User: How does a binder grip a surface where acidic side chains crowd around hydrophobic strands? My target is a YopX protein domain-containing protein from Capnocytophaga, and my binder is a nanobody.

Target: MKPIDSRIKVDIDNDRIVDNDVVKLSREDFVIDYSGKKITLKEGMYVYLYTDDTDDKGDPSFIFSEGIVIKNPYGALTLFKWFCKLKGEIVYVNKNGEIW

Starting nanobody: QVQLVESGGGVVQPGRSLRLSCAASGFTFSTYLLGWYRQAPGKQRELVARIFPGGSLTNYADSVKGRFTISRDNSKNTMYLQMNSLKPEDTAVYYCAAGGARVRLGEYDYWGQGTQVTVSS

Predicted structure:
């Protein structure tokens, strides 16, 4: 499992995007990962993602996801240039980075 | 013994509402990713709605956004799907599914047997 350091923050809630398992990634051609590193995006790139959440006790947690970078498939409906098509696994980790 | 038992399906007229329930037992409900899937004859099973363990993050298929609402009550080990403004194209067998702390998309650990929803006049 990739550590959070190289993960890109996303909102996994996709209620405003037309396709299932597609999340918004960036309005720019780059993102900043958890460690502060700049990542230049290109189509077909495999990326690792995180979302802030709260566990069943109200403590901070993370949802880890991953997938393939795609270009904006929605045209002028959104200003986002880059999206991620989710693949692989979703993993829930506690505030210490341990799997639940 | 893990069990997921759907209920609340039936035959209804277009424009009406149904509420599906998924009663769960045999695992720690509050830590699971939960989802509703549906399958119409001749089609692949598709995601309808998904709710994350915290209860505030959700995903919906575009075809049901604004009409369907997923929720969970961890104190009752039950997930719900409120289906409003039902259309004939919502006709399908609806399945509840549960995935643990590590789940491949579309390959949940546990599935219910399904409940039929039929929308017709």
């Amino acid at each position: 499992m990739k550590p959070i350091d190289s993960r890109i923050k996303v909102d996994i809630d996709n209620d405003r995007i037309v396709d299932n398992d597609v999340v918004k990634l960036s309005r720019e051609d780059f993102v900043i990962d958890y460690s502060g590193k700049k990542i230049t995006l290109k189509e077909g790139m495999y990326v690792y993602l995180y979302t802030d959440d709260t566990d069943d006790k109200g403590d901070p947690s993370f949802i880890f996801s991953e997938g393939i970078v795609i270009k904006n498939p929605y045209g002028a409906l959104t200003l986002f240039k880059w999206f991620c098509k989710l693949k692989g696994e979703i993993v829930y980790v506690n505030k210490n980075g341990e799997i639940w | 013994q893990v069990q997921l038992v759907e209920s609340g399906g039936g035959v209804v007229q277009p424009g009406r509402s149904l509420r599906l329930s998924c009663a769960a037992s045999g695992f720690t409900f509050s830590t699971y990713l939960l989802g509703w899937y549906r399958q119409a004859p001749g089609k692949q099973r598709e995601l309808v709605a998904r709710i994350f363990p915290g209860g505030s993050l959700t995903n919906y298929a575009d075809s049901v956004k604004g009409r369907f609402t997923i929720s969970r009550d961890n104190s009752k080990n039950t997930m719900y799907l409120q289906m409003n403004s039902l259309k004939p194209e919502d006709t399908a067998v609806y399945y509840c599914a549960a995935g643990g702390a590590r789940v491949r998309l579309g390959e949940y650990d546990y599935w219910g047997q399904g409940t039929q929803v039929t929308v017709s006049s």

Advisor: It has to cover nonpolar surface without stranding charges away from water or a partner. Nothing here has been made or assayed; structures and outcomes alike are computed. Numbering runs sequentially along each chain, with no antibody scheme. Each mutant is compared with the reference, the best design so far.

User: Say we engineer R104K into the binder's CDR3, where arginine grazes target G88 and E89. Gain, loss, or no real change?

Advisor: No real change is predicted. Lysine grazes the same pair and keeps the positive charge, which may be all that is needed.

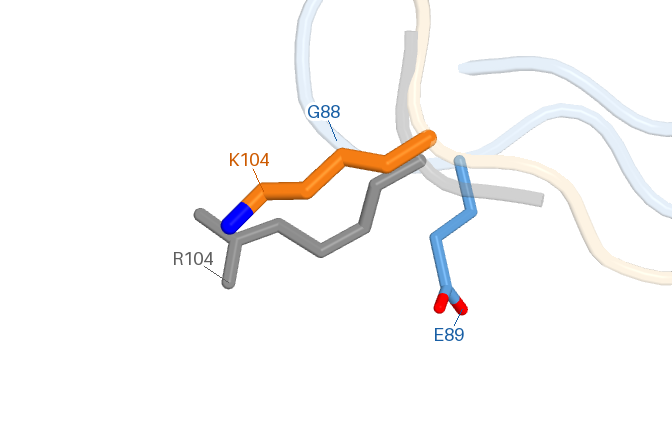
R104K beside target G88 and E89, with the old side chain gray, the new one orange and target residues blue. In every panel, a dashed line is a polar contact in that particular model; the discussion ignores those that don't recur across predictions.

User: Explain briefly how R104F, at that same spot, changes binding.

Advisor: It erodes predicted binding. The mutant cannot be placed reliably, so contacts offer no explanation, though losing a charge near target E89 may matter.

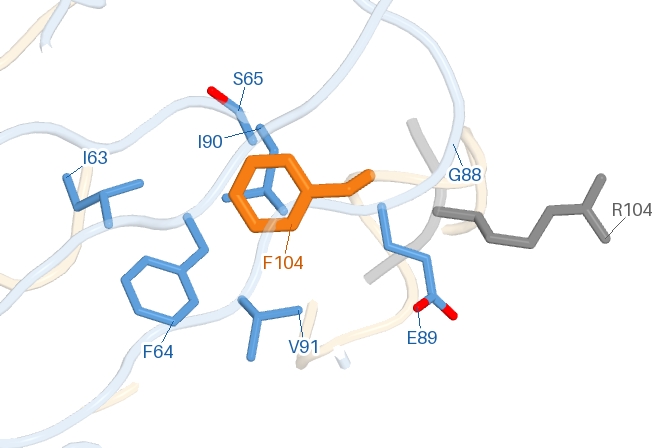
R104F laid onto the reference's pose, near target G88, E89 and I90.

User: Binder T31 in CDR1 rests on target W100, and T58 in CDR2 skims target D13 and N14. Would T31S with T58N raise or lower binding?

Advisor: Neither, by prediction. S31 still meets W100, and N58 makes a backbone hydrogen bond with N14, while binder S30 stops resting on target D56. These small shifts may cancel.

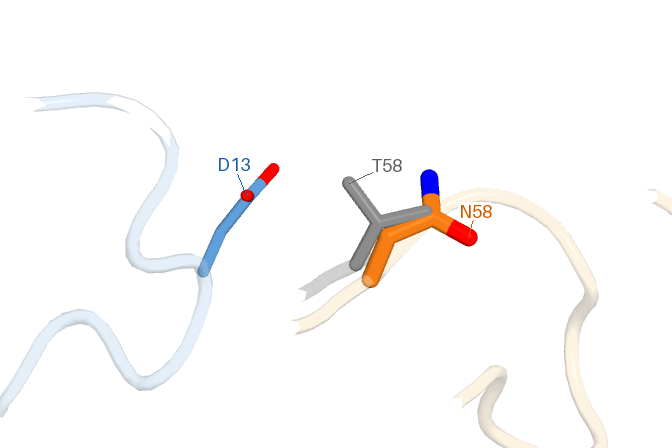
T58N beside target D13.

User: Binder R102 in CDR3 lies against target V91 and forms a salt bridge with E89. Would R102K be worth keeping?

Advisor: Not especially; modelled binding barely changes. The V91 contact goes, as does binder L105's backbone bond to target G88, but lysine preserves the salt bridge, which seems to count more.

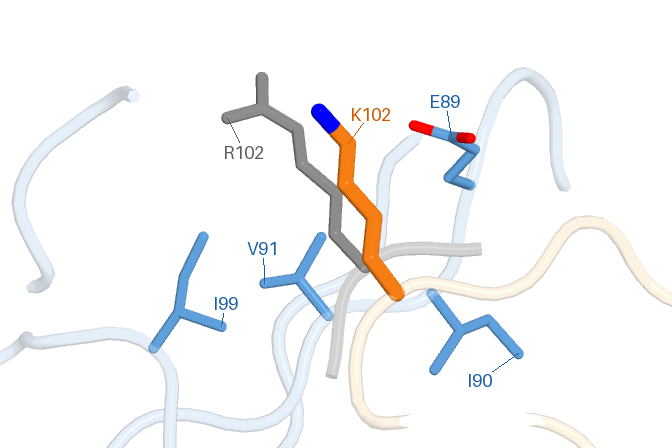
R102K with target E89, V91 and I99.

User: Binder L57 in CDR2 touches target D13 and D53, while R104 skirts target E89. Should I expect L57F with R104G to leave binding intact?

Advisor: Expect a change for the worse. No dependable bound structure emerges, and neither substitution can be blamed alone.

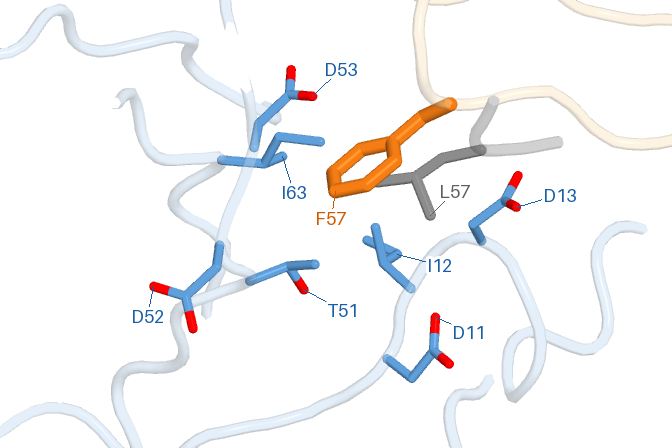
L57F among target I12, D13, D53 and I63.

User: Binder G54 in CDR2 just reaches target D53 and T54. Does G54Y gain or lose affinity?

Advisor: It loses predicted affinity. Its placement is uncertain; perhaps the loop needs glycine's flexibility or lacks room for a ring.

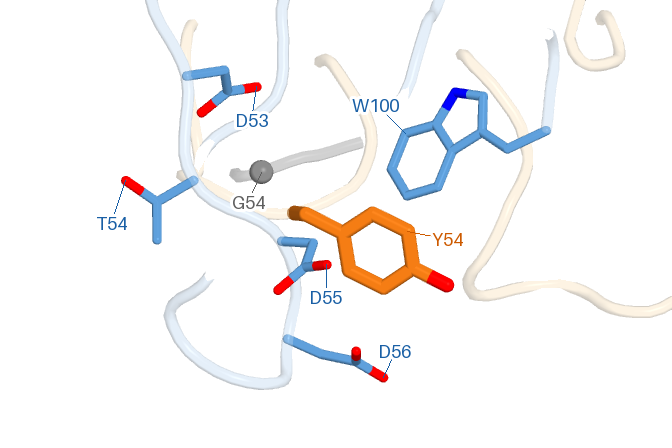
G54Y near target D53, T54 and W100.

User: Say we combine S56R and L57H in CDR2. Serine brushes target D13 and D53, and leucine lies against both. Gain or loss?

Advisor: A large predicted gain, making this mutant the reference. R56 forms a salt bridge with D53 and hydrogen bonds with target T54. H57 nestles among target I12, T51 and I63 as well as both aspartates, hydrogen bonding to D13 and the target's D52 backbone. A polar ring and a cation plausibly suit this partly hydrophobic, acidic patch, though their contributions are not separated. The gain comes despite binder D62 nearing the like charge of target D19.

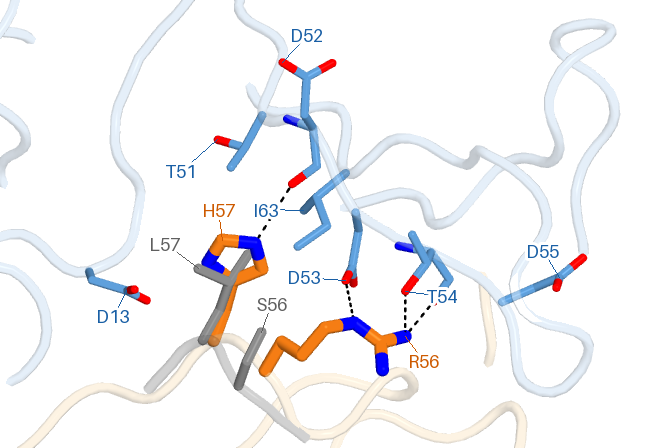
S56R and L57H with target D13, T51, D53 and T54.

User: Binder R102 now touches target V91 and I99 while pairing with E89. How does R102V change binding?

Advisor: It weakens computed binding. Valine touches the same residues but cannot form the salt bridge, the likeliest cause. Binder R56 also loses its bond to the target's T54 backbone.

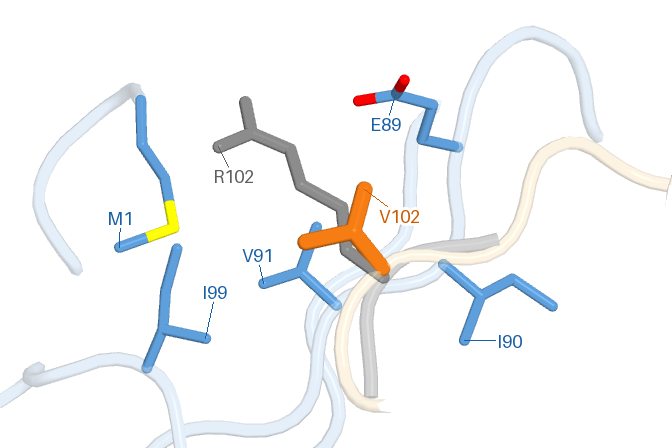
R102V with target E89, V91 and I99.

User: In CDR3, R104 grazes target G88 and E89, while L105 rests on target L86 and I90 and bonds to G88's backbone. Would R104H with L105E raise or lower binding?

Advisor: Lower it, the prediction says. H104 hydrogen bonds to G88 and E105 pairs with target R16, but E105 also approaches target D21, and binder R50 and R56 lose their salt bridges. Making the loop more negative probably suits this acidic surface poorly.

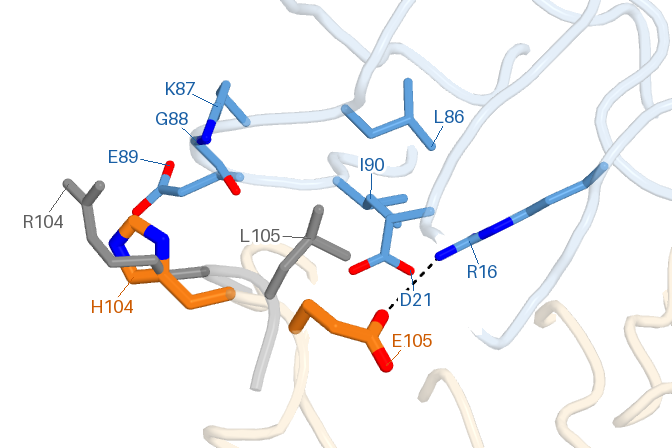
R104H and L105E with target R16, D21, G88 and E89.

User: Binder V103 in CDR3 pairs backbone to backbone with target I90. Would V103W be worth keeping?

Advisor: Yes, predicted binding improves, and it joins the reference. Tryptophan retains the backbone bond and lays its ring against I90, presumably burying more hydrophobic surface.

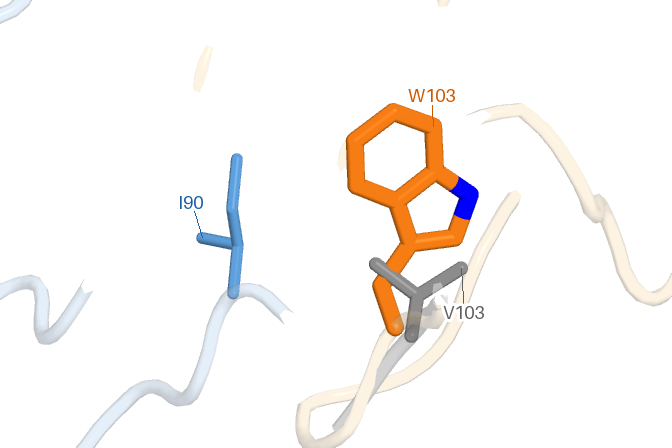
V103W beside target I90.

User: Binder R50 in CDR2 forms a salt bridge with target D21. Should R50Y leave binding intact, or change it?

Advisor: Change it, for the worse, in the model. Tyrosine only skims target N20, and binder L105 loses its backbone bond to target G88. Removing a positive charge near D21 may be the cost.

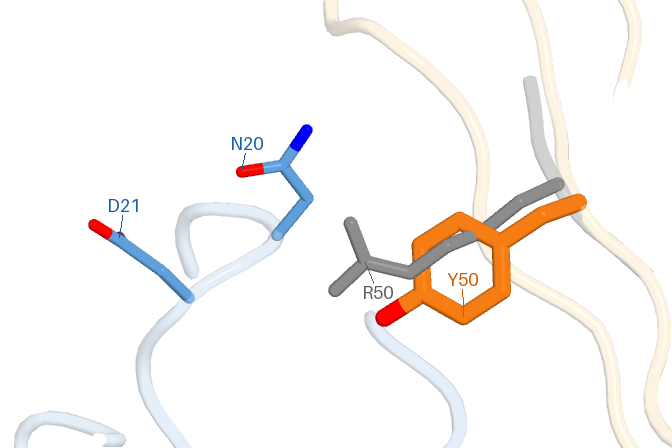
R50Y near target N20 and D21.

User: In this reference, binder R102 contacts target I99 and pairs with E89, while binder L105 meets target D21, L86 and I90. Does R102N with L105Y gain or lose affinity?

Advisor: It loses a great deal of predicted affinity. N102 scarcely reaches the target strand, and Y105 keeps leucine's neighbours without the G88 backbone bond. The salt bridges to E89 and D21 both vanish, a plausible cause, though the substitutions are not separated.

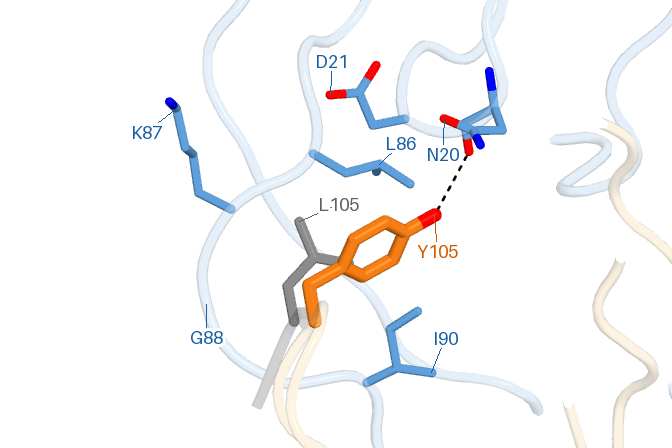
L105Y among target D21, L86 and I90.

User: Say we introduce R56I with R102K. Binder R56 now only brushes target D13, D53 and T54, while R102 holds target E89. Gain, loss, or neither?

Advisor: No real change is computed. I56 stays peripheral and K102 keeps the salt bridge. This hints that H57 matters more than R56, at least in the present reference.

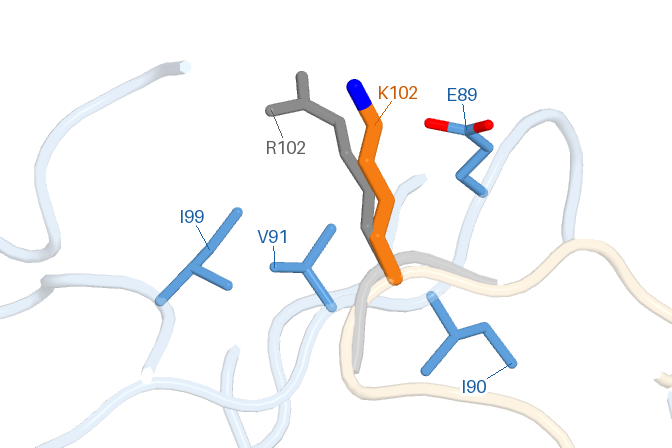
R102K with target E89, I90 and I99.

User: Binder P53 in CDR2 sits against target Y92 and W100. How does P53W change binding?

Advisor: It boosts predicted binding and is carried into the reference. W53 spreads over target I63, I90, V91 and Y92. That hydrophobic cover apparently outweighs losing binder R50's salt bridge and L105's backbone bond, so neither bond looks indispensable.

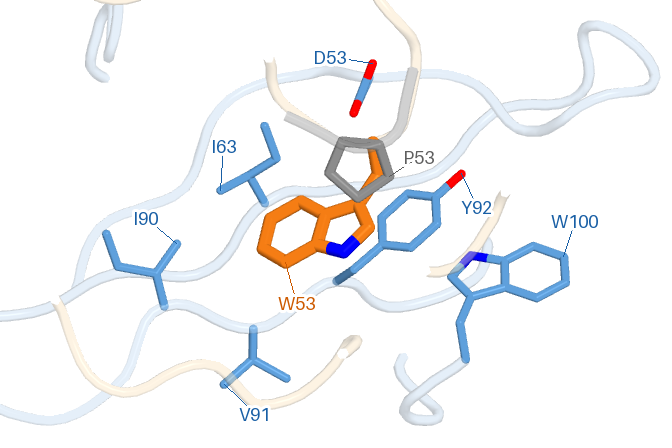
P53W with target I63, I90, V91 and Y92.

User: Binder R104 now lies against target E89. Relative to this reference, would R104F raise or lower binding?

Advisor: Lower it sharply, by prediction. There is no trustworthy bound arrangement to inspect, but the result again fits a preference for positive charge here.

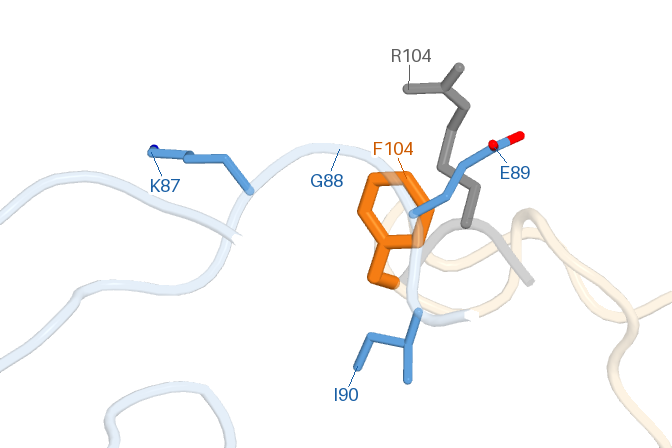
R104F laid onto the reference's pose, near target K87, G88 and E89.

User: The backbone of binder T58 hydrogen bonds to target D13. Would T58S be worth adopting?

Advisor: Not especially; expected binding hardly moves. Serine keeps that bond, which probably depends little on the side chain.

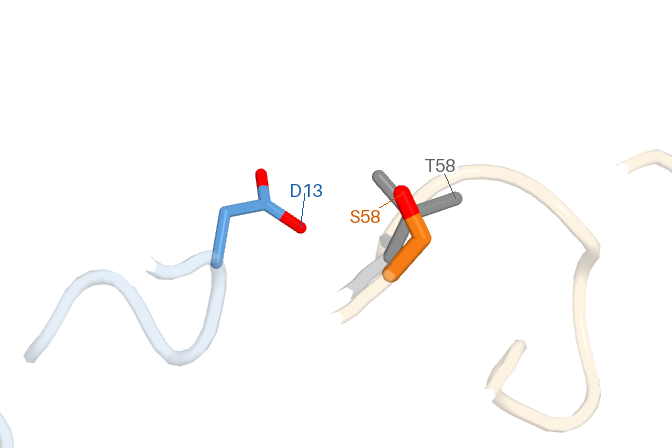
T58S beside target D13.

User: Binder S30 in CDR1 hydrogen bonds to target D56. Should I expect S30H to leave binding intact?

Advisor: Yes, it is predicted to stay intact. Histidine leans on target D56 and W100, perhaps offsetting the hydrogen bonds to D56 lost from binder S30 and N74.

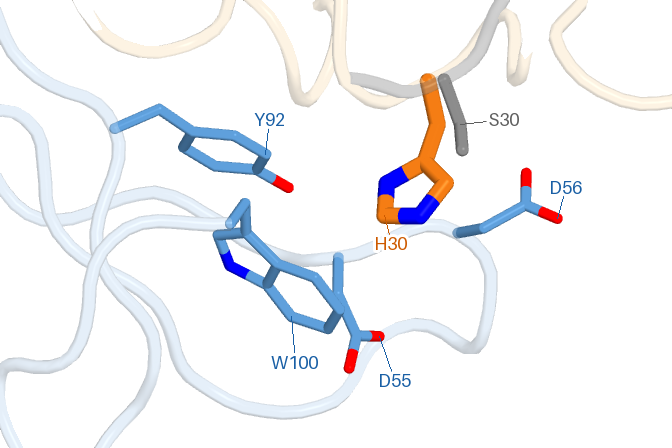
S30H near target D56 and W100.

User: Binder W103 rests on target I90, and binder R104 on target E89. Does W103F with R104Y gain or lose affinity?

Advisor: It loses modelled affinity heavily. Yet F103 keeps the I90 interactions and Y104 hydrogen bonds to E89, so the contacts explain little. The smaller ring at 103, the missing charge at 104, or both could be responsible.

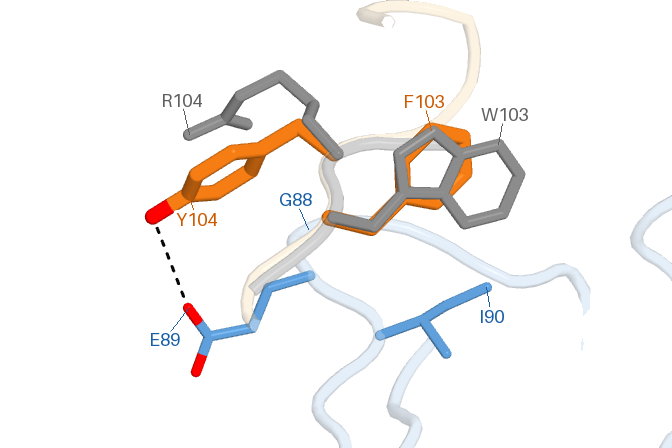
W103F and R104Y with target G88, E89 and I90.

User: Which design comes out best overall?

Advisor: The one carrying P53W, S56R, L57H and V103W. It is predicted to bind far better than the start, with a confidently modelled interface.

Final nanobody: QVQLVESGGGVVQPGRSLRLSCAASGFTFSTYLLGWYRQAPGKQRELVARIFWGGRHTNYADSVKGRFTISRDNSKNTMYLQMNSLKPEDTAVYYCAAGGARWRLGEYDYWGQGTQVTVSS

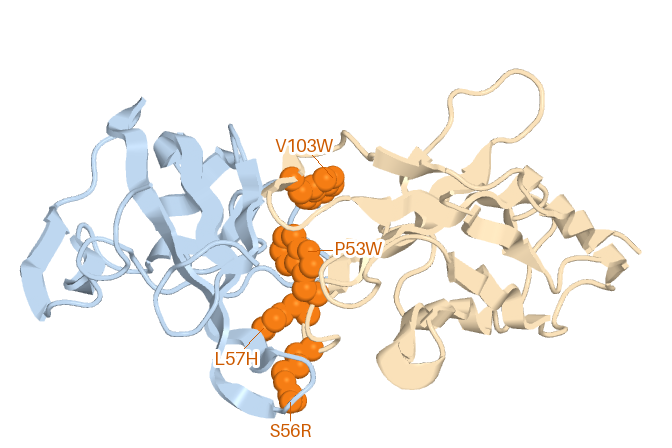
The whole final complex, with the target pale blue, the binder pale orange and side chains that differ from the start as orange spheres.

User: What does this target want from a binder?

Advisor: The predictions favor large aromatics over its hydrophobic strands: binder W53 across target I63 and I90 to Y92, and binder W103 on I90, with the backbones of binder A101 and W103 pairing along that strand. Where hydrophobic and acidic residues mingle, around target I12 and D13, they appear to favor a hydrogen-bonding ring, binder H57, although it enters only alongside R56. Binder F52, N59 and K65 also contact that region, but are never varied.

They also favor positive side chains at binder 50, 102 and 104, with lysine serving about as well as arginine at the latter two. Binder 30, 31, 56 and 58 tolerate the substitutions tried. Leucine is the safer choice at 105, though its replacements appear only in double mutants. The changes to avoid, on these predictions, are a bulky ring at 54, an aromatic at 104, and stripping positive charge from beside the target's D21 and E89.